# Designing a minibinder for a YdhG-like protein

The target was a YdhG-like domain-containing protein from the Sinorhizobium/Ensifer group.

Target sequence: MSKTVNDYIAGLSGTPAEVAKELHGAILAAGGTKDIVKWGHAVYEAGGPVCLIKAAKDHVTLGFWRGADMLDLDPRLAKGGGKGDMAYIKVKVVGEVDQAQMARLVARGIALNAEKGDPFKS

Starting binder, the first baseline: SNNFYYAFGAANYLLYKTAKKKAKKSGDEELLSFLNEKVQDIVDEFLKNGGAKSYFDDEEDLEDEKEKYESMSDEELKEYAIQVFKDIIEALQ

The two are predicted to dock like this:
Amino acid sequence: MSKTVNDYIAGLSGTPAEVAKELHGAILAAGGTKDIVKWGHAVYEAGGPVCLIKAAKDHVTLGFWRGADMLDLDPRLAKGGGKGDMAYIKVKVVGEVDQAQMARLVARGIALNAEKGDPFKS
Amino acid sequence: SNNFYYAFGAANYLLYKTAKKKAKKSGDEELLSFLNEKVQDIVDEFLKNGGAKSYFDDEEDLEDEKEKYESMSDEELKEYAIQVFKDIIEALQ
């Protein structure tokens, strides 16, 4: 079991590892979150969960807990199935989500948690 | 909404089923008790609310998760499942 997000990423291979490393760096550079491994993948928190990355075989899923309120920011965001407000981008190659766009996404998610509270509790 | 089913998806349902199957086969009453007493209600709620259409319901991603759980030793899977479900239970409080 991975103990840190860096440990989680170090266990990956191939293109998903490169993508995860880039996304992780961009999320940290956006600032304002604390990274932790939860539920078997990387989670980034600020007043509750903000976003996640989870590597698959041929992509990395970038998810936002407040994603339903963020669809205007990026046409690649798609709501997941089920009853939640999360939205996801499936990132297949390095560079698909640049650092400036990540900063906008992360900042919006942080602001929504500040406005509406912890997604798990509100 | 205070709906925590975003953290409990098809992969965690697969983990639940795999852990329960292994615990039954090995006679691990501690793990069975935990799953039946602490987790079953969460699983039931997941299934009532459309279950398999949750996050990460891409067939390839789910198959990758299934292979991951099946390749783990019984002790590794037990430790992993307990930690994942404790994290979910805590998030729901």

Every structure and binding outcome here came from computation, not experiment.

## 1. Glu79Ala/Asp87Pro

The binder was changed by Glu79Ala/Asp87Pro, and predicted binding suffered. Both residues sat in helix 5, where Glu79 grazed target Met1 and Asp87 grazed target Trp39. The variant could not be placed reliably on the target. Proline lacks the backbone NH that a helix uses for hydrogen bonding, so distortion may have mattered more than those faint contacts.

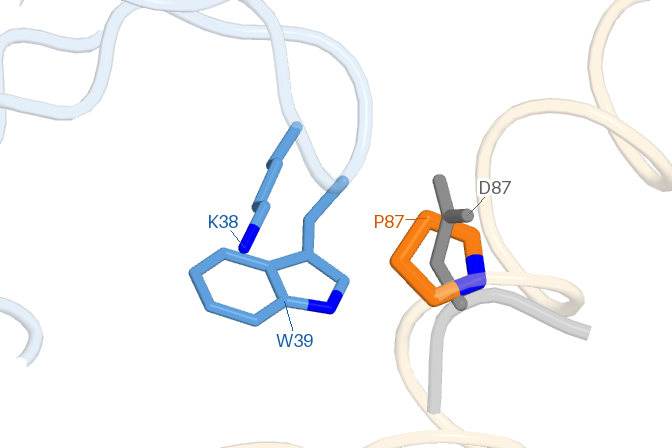
Asp87Pro near target Lys38 and Trp39, with the old side chain gray, the new one orange and target residues blue. Only one of the repeated predictions is pictured each time, with dashes for its possible hydrogen bonds; the text follows the consensus of the predictions, so the two can differ.

## 2. Tyr6Arg/Glu65Gly

For Tyr6Arg/Glu65Gly, the computed strength of binding shrank. Tyr6 in helix 1 had rested against target Trp65, Asp85 and Met86, while Glu65 in helix 4 had formed a salt bridge with target Lys54. No dependable binding mode emerged. Arginine probably replaced the aromatic ring poorly, and glycine both removed a charge and risked loosening the helix.

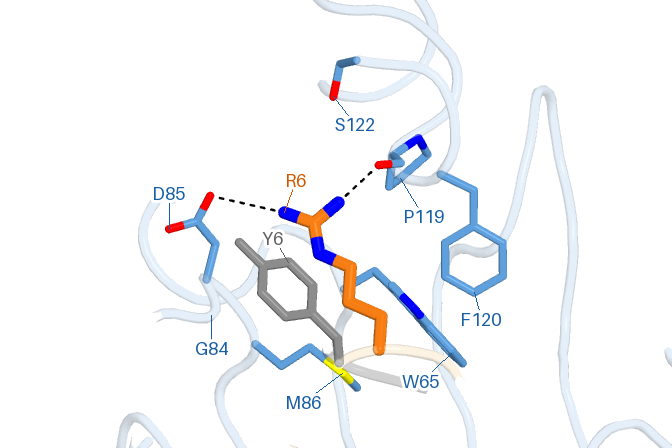
Tyr6Arg among target Trp65, Asp85, Met86 and Phe120.

## 3. Asn3Glu/Asp64Lys

Set against the baseline, Asn3Glu/Asp64Lys was far inferior in modelled binding. Asn3 in helix 1 had no consistent partner, but Asp64 in helix 4 had hydrogen-bonded to the backbone of target Lys57. The variant's placement was uncertain, leaving repulsion between the two lysines as only a plausible explanation.

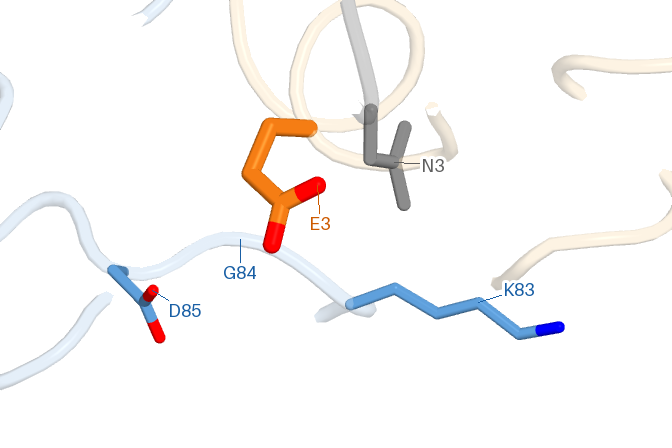
Asn3Glu overlaid on the earlier pose, near target Lys83, Gly84 and Asp85.

## 4. Glu60Arg/Val84Arg

Glu60Arg/Val84Arg was predicted to make a looser binder. Glu60 in helix 4 had lain near the similarly charged target Asp58, and Val84 in helix 5 had brushed target Trp39. No convincing complex formed. Any relief from reversing the charge at position 60 may have been outweighed by replacing a small hydrophobic valine with a long, charged arginine.

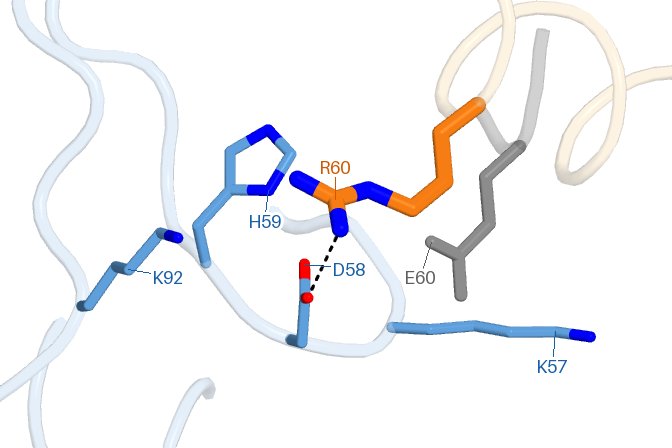
Glu60Arg near target Lys57, Asp58, His59 and Lys92.

## 5. Phe56Asp/Asp58Arg

With Phe56Asp/Asp58Arg, computed binding came out weaker than the baseline's. In a binder loop, Phe56 had lightly touched target Tyr88, and Asp58 had formed a salt bridge with target Lys90. The new contacts were unresolved, but arginine would be expected to turn that attraction into repulsion.

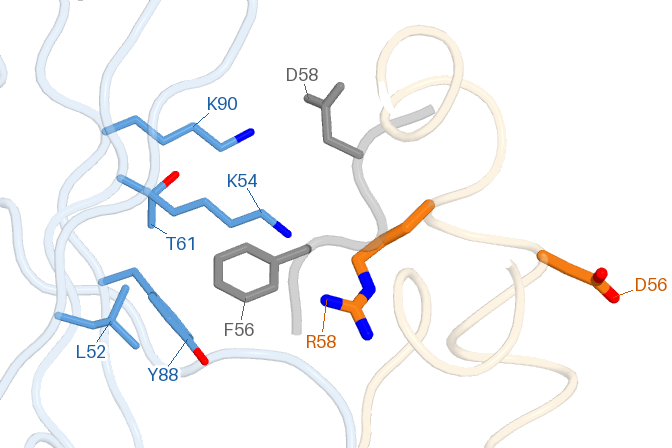
Phe56Asp/Asp58Arg overlaid on the earlier pose, near target Lys54, Tyr88 and Lys90.

## 6. Asp58Glu/Asp87Thr

Asp58Glu/Asp87Thr was modelled as a weaker binder than the baseline. The changes affected the salt bridge to target Lys90 and the light contact with target Trp39, and no trustworthy arrangement remained. Glutamate kept the charge, so its extra length, or threonine's poor fit in helices, may have been responsible.

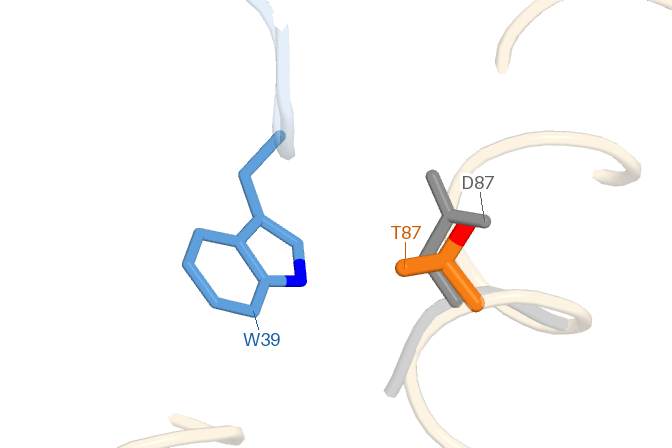
Asp87Thr beside target Trp39.

## 7. Lys22Arg/Lys68Asn

The binder was changed by Lys22Arg/Lys68Asn, and predicted binding improved. Neither position, in helices 2 and 4 respectively, held a steady target contact before or after. Elsewhere, binder Asp87 gained a backbone hydrogen bond to target Trp39, but the contacts did not show how either change helped. This variant became the baseline.

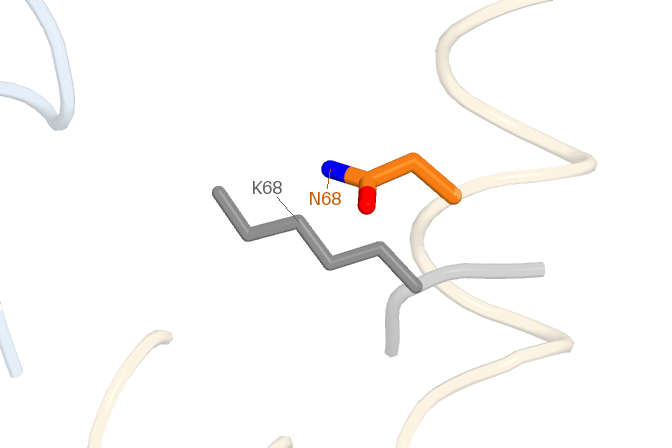
Lys68Asn, with no target residue close enough to draw.

## 8. Asn3Met/Asp61Asn

For Asn3Met/Asp61Asn, expected binding strength fell. In the new baseline, Asn3 lay against target Phe120 and hydrogen-bonded to its backbone; methionine did neither. Asp61 in helix 4 had a hydrogen bond to target His59 and a salt bridge to target Lys90, whereas neutral asparagine engaged target Tyr88 instead. The binder shifted, its Tyr6 leaving target Asp85 and its Tyr80 leaving target Gly40, which suggested that the lost polar contacts had helped position it.

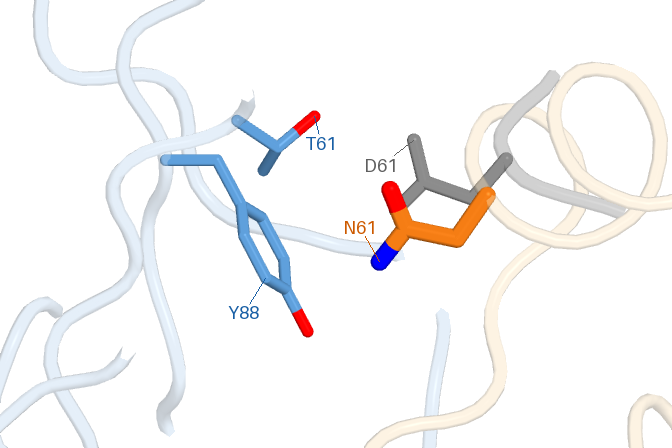
Asp61Asn near target Thr61 and Tyr88, with the old binder overlaid on the new pose.

## 9. Asn3Ile/Asp58Glu

Compared with the baseline, Asn3Ile/Asp58Glu showed greatly inferior predicted binding. It found no well-defined position on the target. Isoleucine's side chain could not reproduce asparagine's hydrogen bond to target Phe120, and the longer acid may again have fitted target Lys90 poorly.

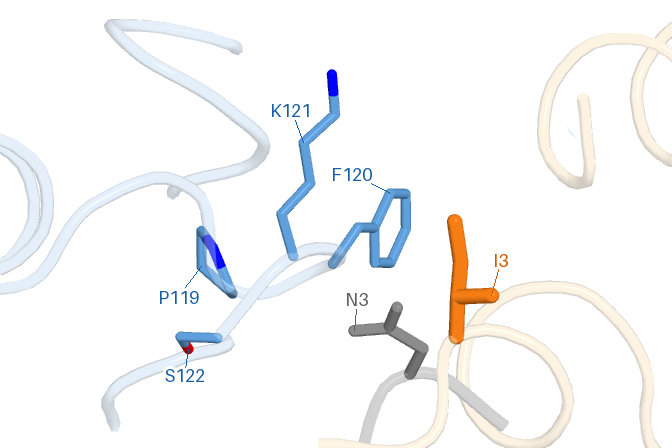
Asn3Ile near target Pro119, Phe120, Lys121 and Ser122.

## 10. Gly9Ser/Lys53Asp

Gly9Ser/Lys53Asp was predicted to make a tighter binder. Neither loop residue had a lasting target contact beforehand. Ser9 still had none, but Asp53 formed a backbone-to-backbone hydrogen bond with target Gly82, and binder Phe56 settled against target Tyr88. Since the new bond used main-chain atoms, aspartate may have helped by shaping the loop. Both changes were carried forward.

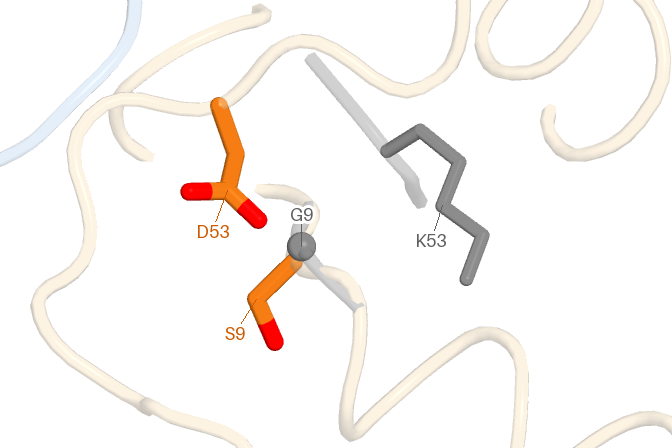
Gly9Ser/Lys53Asp, with the old binder overlaid on the new pose and no target residue close enough to draw.

## 11. Glu79Pro/Val84Lys

With Glu79Pro/Val84Lys, modelled binding came out far weaker. Glu79 had only skimmed target Met1, but Val84 by now nestled against target Trp39. The variant had no reliable placement. Proline probably disturbed helix 5, while lysine, like arginine earlier, put a charge at a hydrophobic contact.

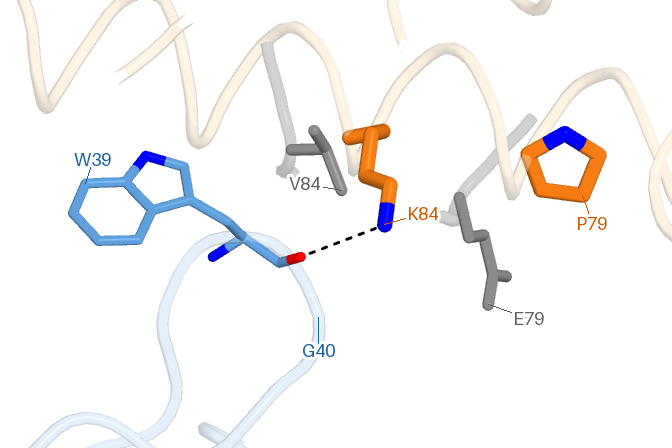
Glu79Pro/Val84Lys with target Trp39 and Gly40.

## 12. Asp61Glu/Glu65Phe

Asp61Glu/Glu65Phe was computed to be a much weaker binder than the baseline. Glu61 kept the hydrogen bond to target His59, but its salt bridge moved from target Lys90 to Lys54. Phe65 merely leaned on that same Lys54, with which Glu65 had paired. Elsewhere, contacts were gained with target Gly81, Met86 and Phe120, while packing was lost at Trp39 and Lys57. The gains apparently could not replace the original charge pairing.

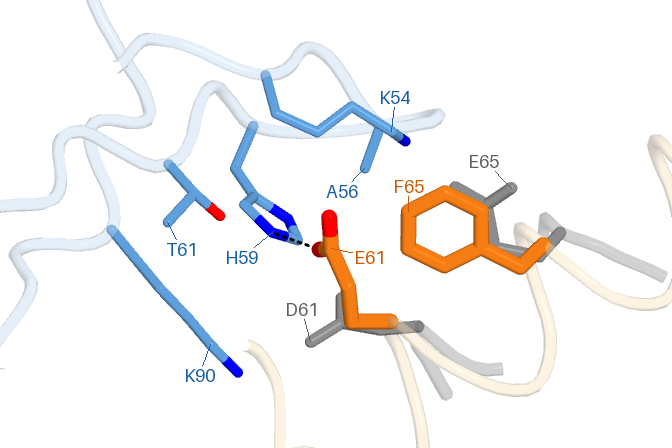
Asp61Glu/Glu65Phe near target Lys54, His59 and Lys90.

## 13. Asp53Lys/Asp58Ser

The binder was changed by Asp53Lys/Asp58Ser, and predicted binding was impaired. Restoring Lys53 removed the backbone bond to target Gly82, while Ser58 offered target Lys90 a hydrogen bond in place of a salt bridge. Binder Ala7 gained contact with target Phe120, seemingly too little to offset the loop's losses.

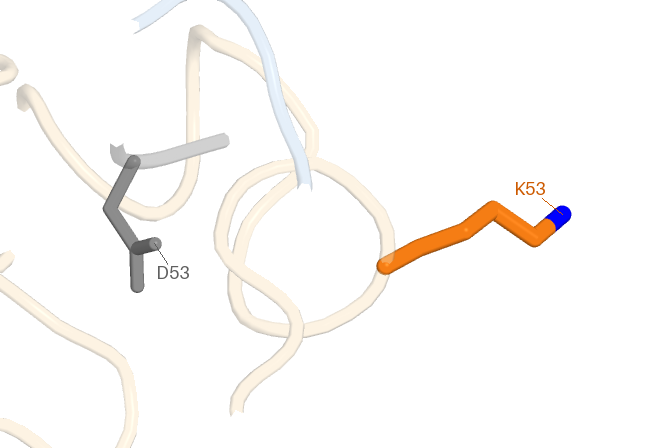
Asp53Lys, with the old binder overlaid on the new pose and no target residue close enough to draw.

## 14. Asn3Val/Tyr6Phe

For Asn3Val/Tyr6Phe, computed binding strength dropped sharply. Asn3 had contacted target Phe120, and Tyr6 had sat among target Trp65, Met86, Pro119 and Phe120. No credible complex was obtained. Both changes removed polar groups, but since every other variant replacing Asn3 had also fared badly, the missing tyrosine hydroxyl could not be singled out.

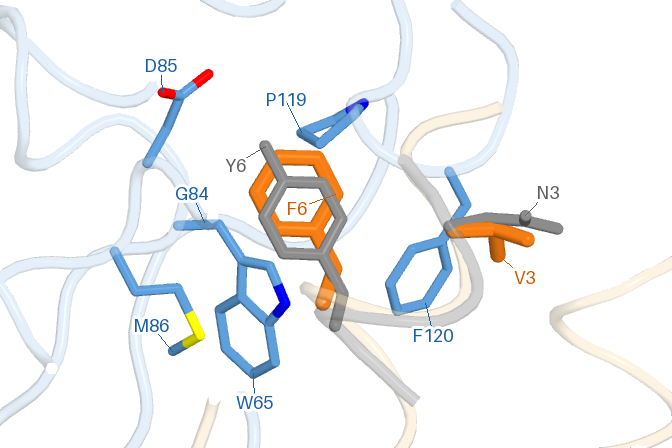
Asn3Val/Tyr6Phe near target Trp65, Met86, Pro119 and Phe120.

## 15. Ser1Asn/Tyr5Phe

Set against the baseline, Ser1Asn/Tyr5Phe was about equal in modelled binding. The binder's first residue lost a marginal contact with target Ser122, and Phe5 in helix 1 lay against target Lys83 as tyrosine had. The ring appeared sufficient there without its hydroxyl. Neither change was kept.

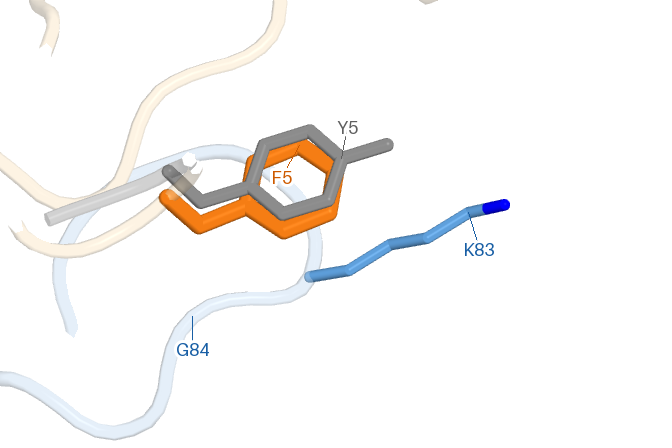
Tyr5Phe beside target Lys83 and Gly84.

## 16. Asp57Gln/Asp64Trp

Asp57Gln/Asp64Trp was predicted to tighten binding. In the binder loop, Gln57 only grazed target Lys54, with which aspartate had formed a salt bridge. Trp64 gave up a salt bridge and hydrogen bond to target Lys57 but spread across target Ala55, Ala56 and Lys57. Binder Glu67 also lost its pairing with that lysine. Covering the alanines and the lysine's hydrocarbon stem with a broad ring plausibly outweighed these losses, although neither change was tested alone. Both were kept.

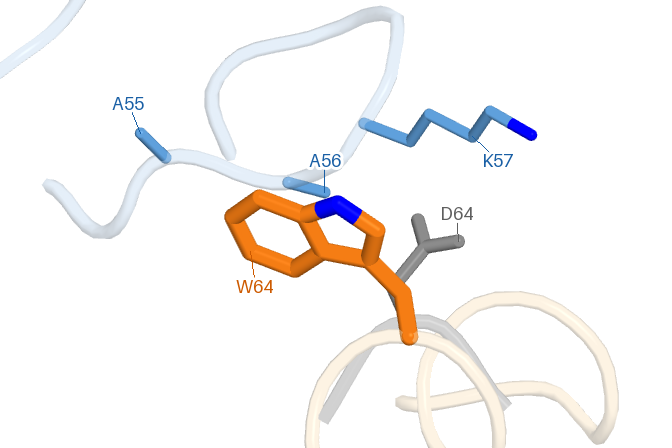
Asp64Trp against target Ala55, Ala56 and Lys57.

## The final design and what the target wants

The best design carried Gly9Ser/Lys22Arg/Lys53Asp/Asp57Gln/Asp64Trp/Lys68Asn. Its interface was confidently modelled, and its predicted binding was far better than the starting binder's.

Final sequence: SNNFYYAFSAANYLLYKTAKKRAKKSGDEELLSFLNEKVQDIVDEFLKNGGADSYFQDEEDLEWEKENYESMSDEELKEYAIQVFKDIIEALQ

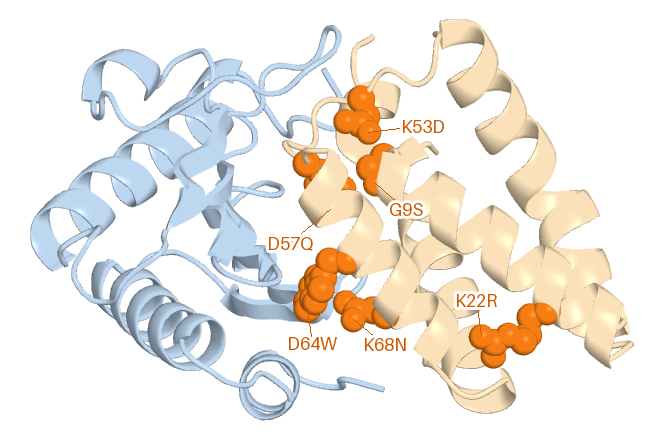
The final complex, with the target pale blue, the binder pale orange and side chains that differ from the start as orange spheres.

Because changes came in pairs, preferences at single positions remained inferences. The predictions favored well-placed acids on the binder: short aspartates at 58 and 61 facing target Lys90, and glutamate at 65 facing target Lys54. Not every salt bridge was needed, since the best design had neutral Gln57 and laid Trp64 over target Ala55 to Lys57.

They also favored keeping binder Tyr6 against target Trp65, Met86 and Phe120, with Asn3 hydrogen-bonding nearby and either tyrosine or phenylalanine at position 5. In the binder loop, Asp53 accompanied backbone pairing with target Gly82, while aromatic Phe56 covered target Tyr88. In helix 5, small hydrophobic Val84 and polar Asp87 suited target Trp39.

The predictions argued against prolines in helix 5, positive charges at binder positions 58, 64 and 84, replacing Asn3 or Tyr6, and lengthening or neutralizing the aspartates facing target Lys90.